Designing a minibinder against aq_1857

The target is the bacterial protein aq_1857, and the binder is a helical miniprotein of 90 residues.

Target sequence: MQEQAQQFIFKVTDKAVEEIKKVAQENNIENPILRIRVVPGGCSGFQYAMGFDDTVEEGDHVFEYDGVKVVIDPFSMPYVNGAELDYVVDFMGGGFTIRNPNATGSCGCGSSFSCG

Starting binder: SRFRREVARRLLRIFLEYHEEFAEAFLSGNGDAKDIAEEFMDELREELGEEDFEEFMEEFREEFGDGDDDRDYFYFFRYIYDLLYRYIRR

The site on the target is largely hydrophobic. It takes in the strand residues V38, V39, P40 and F46, the loop residues G45, P74 and F75, and the helical P78 and Y79, with charged R37, E57 and D73 nearby. The starting binder meets it with helix 1, notably H19, A23, F26 and L27, and with helix 4, from R71 to R89. Every structure and binding outcome here is computed, and none has been measured. Each variant is made from the best design so far and compared with it.

1. From what the model says, A23H/R78M likely diminishes binding a great deal. Binder A23, in helix 1, sits against target Y79. Binder R78, in helix 4, lies on target P40 and F75, hydrogen-bonds to the V38 backbone and forms a salt bridge with D73. The variant cannot be placed with confidence. Histidine may crowd the first position and methionine cannot make arginine's polar contacts, but the two effects cannot be separated. The starting design stays.

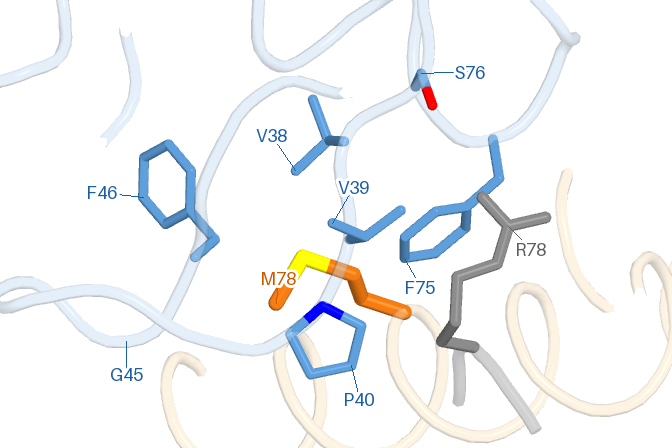
R78M near target V38, P40 and F75, with the old side chain in gray, the new one in orange and target residues in blue. In every panel, a dashed line is a polar contact in that particular model; some don't hold up in repeat predictions, and the text doesn't count them.

2. If E21F/R78H goes ahead, the starting design is expected to be roughly matched as a binder. Binder position 21 makes no steady target contact with either side chain. H78 keeps the packing on target P40 and F75 but gives up the bonds to V38 and D73, and also removes a positive charge close to target R37. Those changes may offset each other, or the packing may be what counts. Neither substitution is kept.

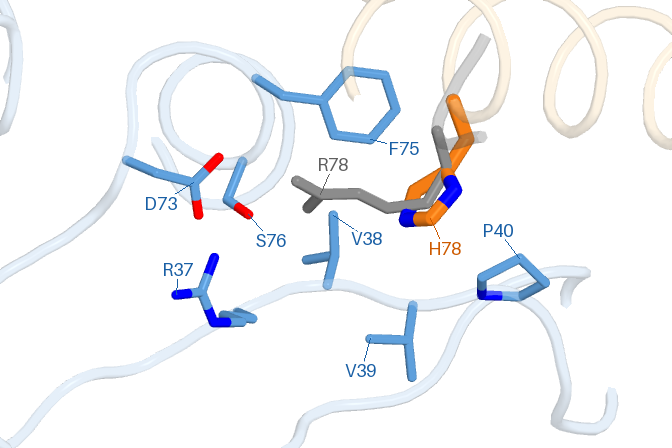
R78H with target R37, V38, P40, D73 and F75.

3. The F22L variant is predicted to engage the target less strongly than the starting design. Binder F22 only grazes target Y79, yet with leucine there the model finds no reliable binding mode. So slight a contact does not explain the loss. The ring may instead support the binder's own packing behind helix 1, and it stays.

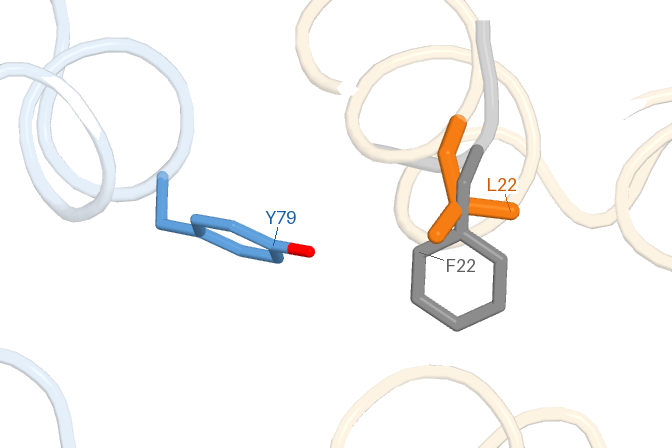
F22L beside target Y79.

4. Predicted binding after R78I is worse than that of the starting design. Isoleucine cannot make arginine's bonds to target V38 and D73, and the variant's placement is uncertain. The histidine variant lost those bonds without harm, so shape is the likelier issue: a β-branched side chain may cover target P40 and F75 less well than a flat ring or guanidinium group. R78I is dropped.

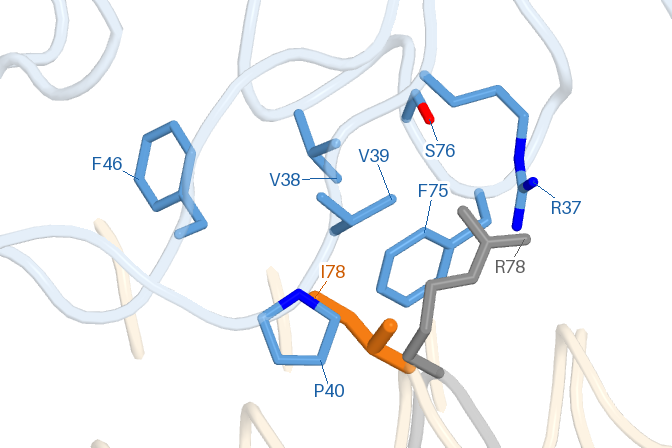
R78I with target R37, V38, P40 and F75.

5. Think of F74G as a downgrade to predicted binding. Binder F74 reaches from helix 4 into the middle of the site, touching target V38, V39, P40, F46, F75 and Y79. With glycine, no dependable complex emerges. Removing the ring presumably leaves this hydrophobic surface unfilled, and glycine may loosen the helix too. F74 is retained.

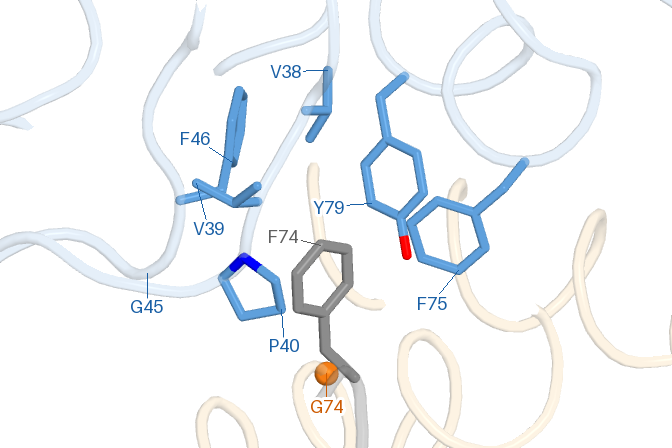
F74G among target V38, V39, P40, F46, F75 and Y79.

6. If I had to sum up the prediction for A23F in a word, it would be worse. Alanine at this binder position already reaches target Y79 with just a methyl group, and the phenylalanine variant has no well-defined docking. Taken with the earlier variant carrying A23H, this suggests that helix 1 lies too close to the target here to admit a ring. Alanine stays.

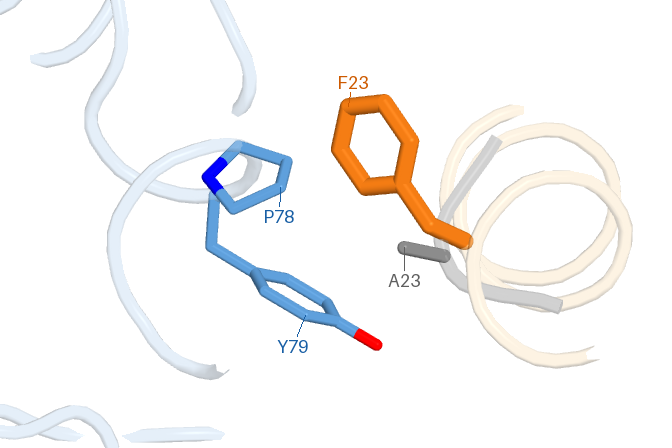
A23F facing target P78 and Y79.

7. The model suggests that F26G greatly diminishes binding. Binder F26, about a turn beyond A23, rests against the aromatic rings of target F46 and Y79. Once the side chain is gone, the binder has no convincing position on the target. As at binder position 74, glycine probably costs both hydrophobic contact and helix stability, and it is not adopted.

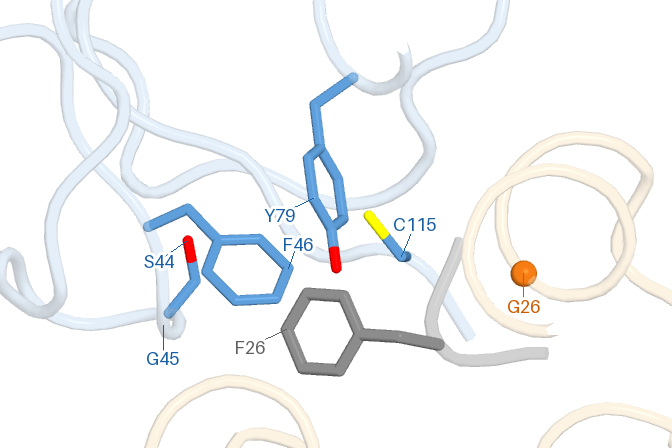
F26G with target G45, F46 and Y79.

8. With F22Y/D82V, the starting design is expected to remain the better binder. Binder Y22 brushes target Y79 much as phenylalanine did, while V82 loses the aspartate's salt bridge to target R37 and finds nothing in exchange. The bonds from binder R78 to the target V38 backbone and from binder R89 to target E57 also disappear. Either the lost polar contacts or a poorly accommodated hydroxyl at position 22 could be responsible, and both substitutions are set aside.

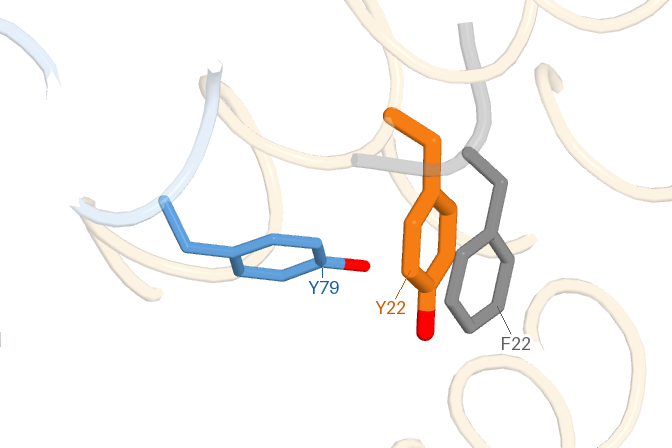
F22Y beside target Y79.

9. The F26M variant is modelled as engaging the target about as strongly as the starting design. Methionine stays on target F46 and trades Y79 for G45. Next door, binder L27 gains a backbone hydrogen bond with target T104, while the R78 bond to target V38 and the R89 bridge to target E57 are lost. A long, flexible hydrophobic side chain can apparently stand in for the ring here, but with no gain, F26 stays.

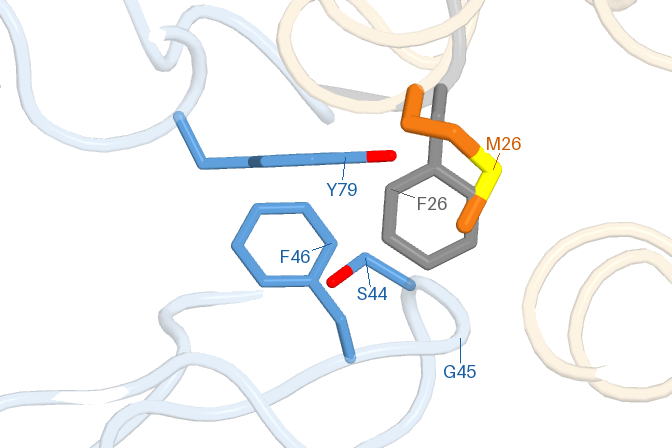
F26M with target G45, F46 and Y79, the old binder laid onto the new pose.

10. Computed binding after H19N/E20V is far better than that of the starting design. Binder H19 lay against target F75 and Y79 and hydrogen-bonded to Y79. N19 keeps the F75 packing and hydrogen-bonds to the backbone of target P74 and F75, a job well suited to a short amide. Binder E20 scarcely reached target Q6, whereas V20 settles on the nonpolar ring of target P78. Binder Y81 also picks up target D73. Both substitutions make chemical sense, though their shares are unknown, and the pair is carried forward as the best design so far.

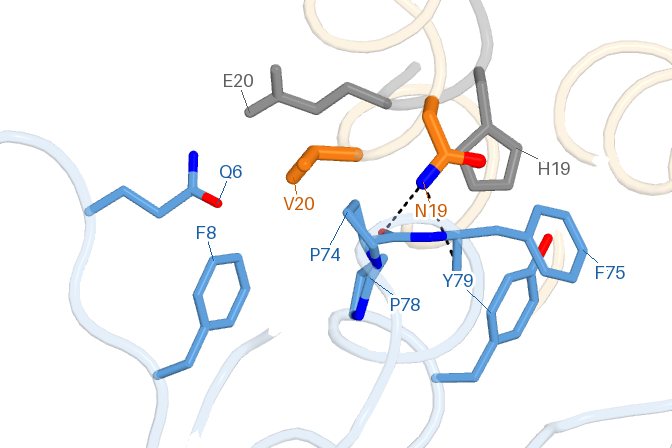
H19N/E20V with target Q6, P74, F75, P78 and Y79.

11. Think of R9F as a neutral substitution for predicted binding. In the best design so far, binder R9, early in helix 1, forms a salt bridge with target E58. Phenylalanine loses it and makes no lasting contact of its own. A charge pair outside the hydrophobic patch is probably well solvated and worth little. R9 is left in place.

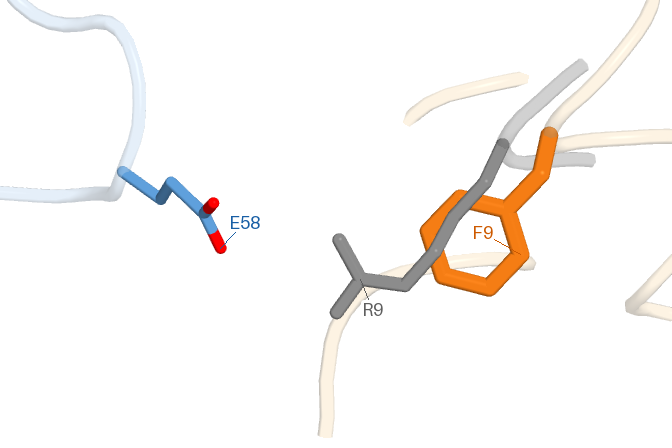
R9F near target E58.

12. In a word, A23L is predicted to be worse, and by a wide margin. Binder A23 now nestles against both target P78 and Y79, and the leucine variant cannot be docked reliably. Histidine, phenylalanine and leucine differ in chemistry but all outsize alanine, so lack of room is the simplest reading of the variants at this position. A23 remains.

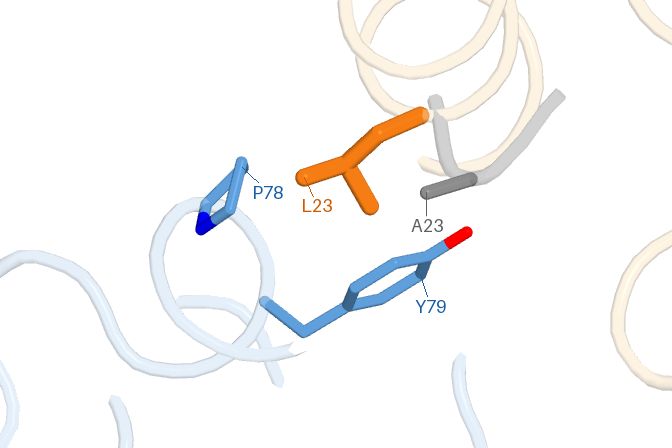
A23L facing target P78 and Y79.

13. According to the model, Y85D likely has little effect on binding. Binder Y85, toward the end of helix 4, leans on target E57 and hydrogen-bonds to it. The shorter aspartate makes no steady contact, perhaps staying too far from the glutamate for repulsion to matter. This peripheral hydrogen bond looks dispensable, but the substitution brings nothing and is not kept.

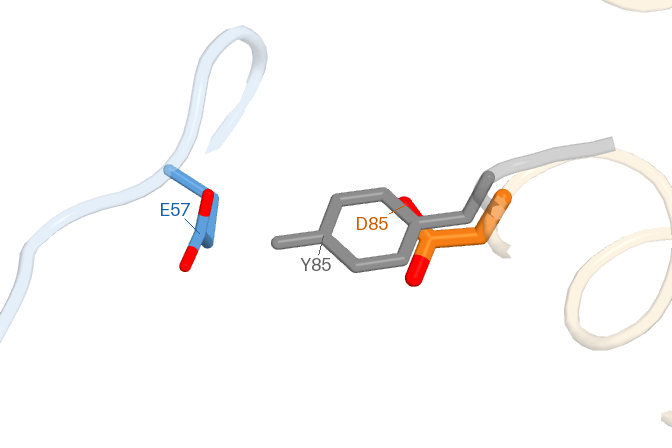
Y85D near target E57.

14. If R9H goes ahead, the best design so far should be about matched in predicted binding. Like phenylalanine, histidine at binder position 9 gives up the salt bridge to target E58 and has no stable contact with the target. The agreement strengthens the inference that this bridge contributes little. The design is unchanged.

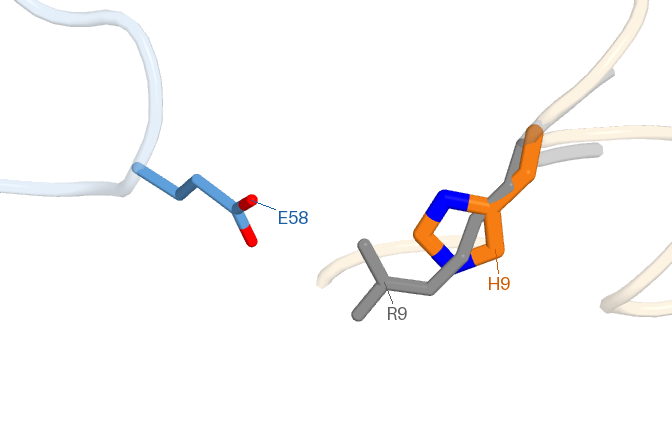
R9H near target E58.

15. The R78F variant is predicted to engage the target more strongly than the best design so far. Binder R78 touched target F75 and bonded to V38 and D73, but held its charge near target R37. Phenylalanine drops the polar contacts and spreads over target V39, P40 and F75. It does so at the cost of some packing elsewhere, by binder F77 on target F75 and by binder Y85 and R89 on target E57. Since the histidine variant held level while the isoleucine and methionine variants fell back, the surface seems to favor a flat side chain, ideally a nonpolar one. R78F is carried forward.

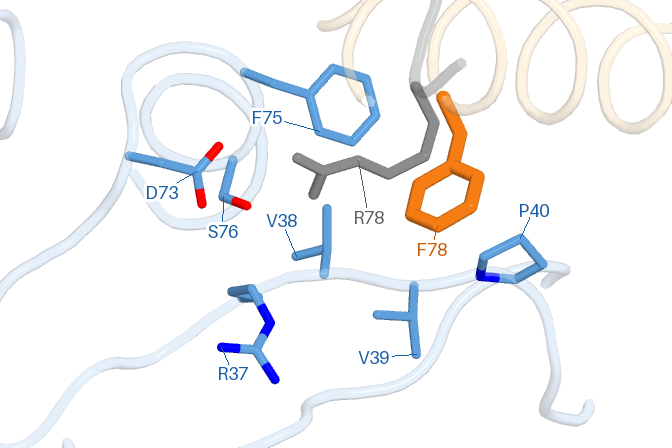
R78F with target R37, V39, P40, D73 and F75.

16. Modelled binding after N19M/F26M is far worse than that of the best design so far. Binder M19 still touches target F75 but cannot make asparagine's hydrogen bonds to the P74 and F75 backbone. Binder M26 leaves target F46 and only skims Y79, and binder L27 loses F46 too. Helix 4 gains a D82 bridge to target R37 and R89 packing on target E57, evidently not enough. F26M alone was tolerated earlier, which casts suspicion on N19M, but the background differs and both positions lose contacts. Neither is kept.

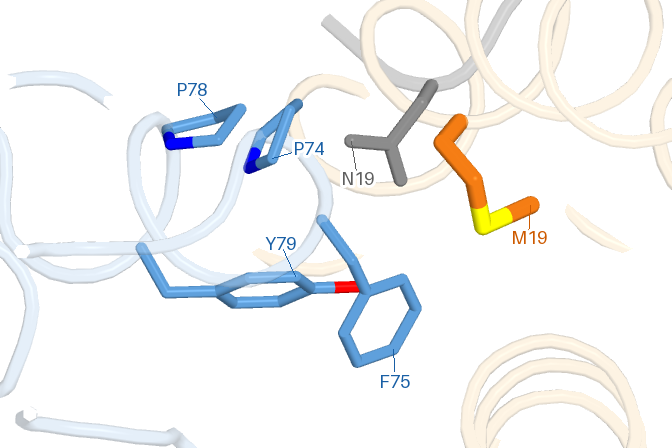
N19M with target P74, F75, P78 and Y79.

17. Think of N19L/R89K as a large downgrade to predicted binding. Binder K89 preserves the salt bridge to target E57. Binder L19 lies against target F75 and P78 but forfeits the backbone hydrogen bonds, and binder L16 comes away from target P74, while binder R71 gains a bond to the target C43 backbone. Leucine is about asparagine's size, so the missing amide is the likeliest cause, in line with the methionine variant, although R89K is not tested separately. The pair is discarded.

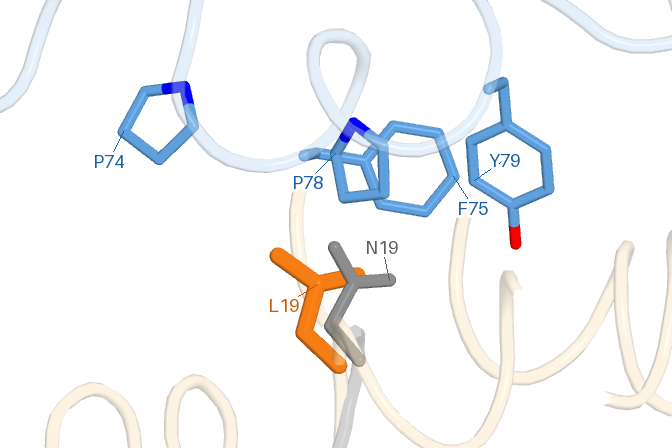
N19L with target P74, F75, P78 and Y79.

18. Summed up in a word, the forecast for F26L/R89E is worse. Binder L26 keeps target F46 but no longer reaches Y79, and binder E89 turns the salt bridge with target E57 into a meeting of like charges. Binder N19 swaps its bond to the target P74 backbone for packing and a hydrogen bond with Y79, and binder V20 regains target P78. Reduced packing and repulsion are both plausible causes and cannot be told apart here. F26 and R89 stay.

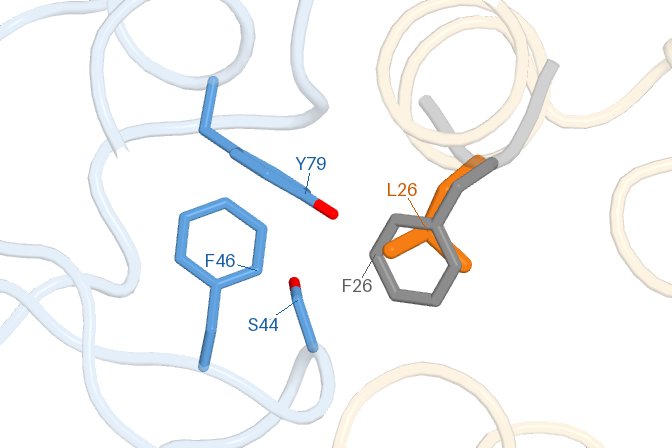
F26L with target S44, F46 and Y79.

19. From what the model says, F77M likely enhances binding. Binder F77, in helix 4, makes only glancing contact with target F75, and methionine lightly touches both F75 and Y79. Binder N19 again trades its bond to target P74 for packing and a hydrogen bond with Y79, and binder V20 packs against target P78. The same shifts appeared in the previous, weaker variant, so the contacts do not fully explain the gain. A flexible side chain may simply let helices 1 and 4 seat more comfortably. F77M is kept.

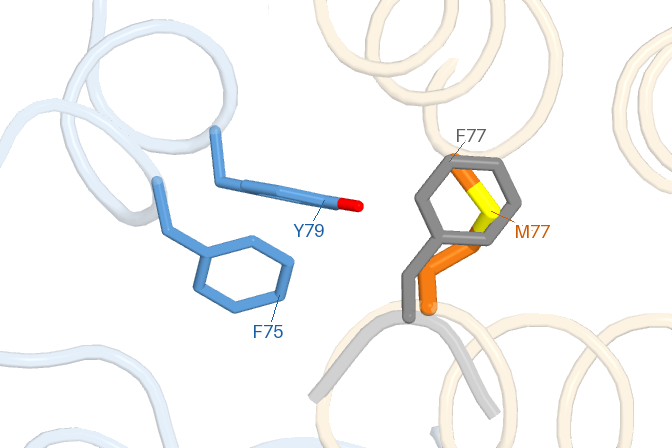
F77M with target F75 and Y79.

The best design overall carries H19N/E20V/F77M/R78F. It is predicted to bind far better than the starting design, and its interface is modelled with confidence.

Final binder: SRFRREVARRLLRIFLEYNVEFAEAFLSGNGDAKDIAEEFMDELREELGEEDFEEFMEEFREEFGDGDDDRDYFYFMFYIYDLLYRYIRR

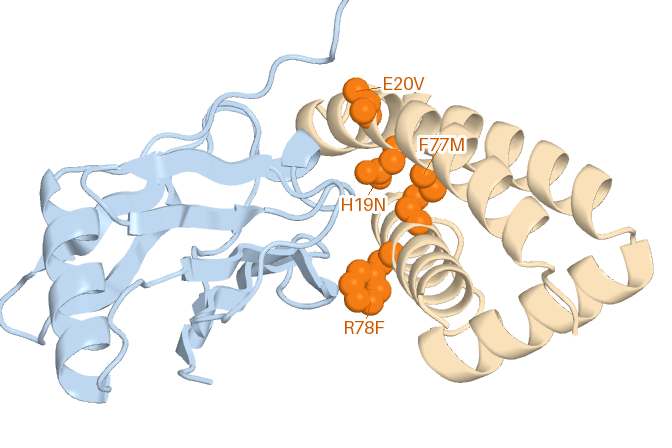
The final complex, with the target in pale blue, the binder in pale orange and the side chains that differ from the start as orange spheres.

For this target, the predictions favor a hydrophobic interface with a well-placed polar anchor. On helix 4, they favor phenylalanine at binder position 74, in the middle of the site, and again at 78, over target V39, P40 and F75, with flexible methionine at 77. On helix 1, position 26 needs a large hydrophobic side chain against target F46, with phenylalanine the most dependable, and position 23 needs to stay as small as alanine against target P78 and Y79. The anchor is asparagine at binder position 19, which hydrogen-bonds to the target F75 backbone and to Y79. It is favored together with valine at 20, on target P78.

The predictions argue against bulk at binder position 23, glycine at 26 or 74 and isoleucine at 78, and for leaving F22 alone. On the evidence of paired substitutions, they also disfavor a purely hydrophobic residue at 19 and perhaps an acid at 89, facing target E57. The outlying polar contacts from binder positions 9 and 85 can be given up at little predicted cost.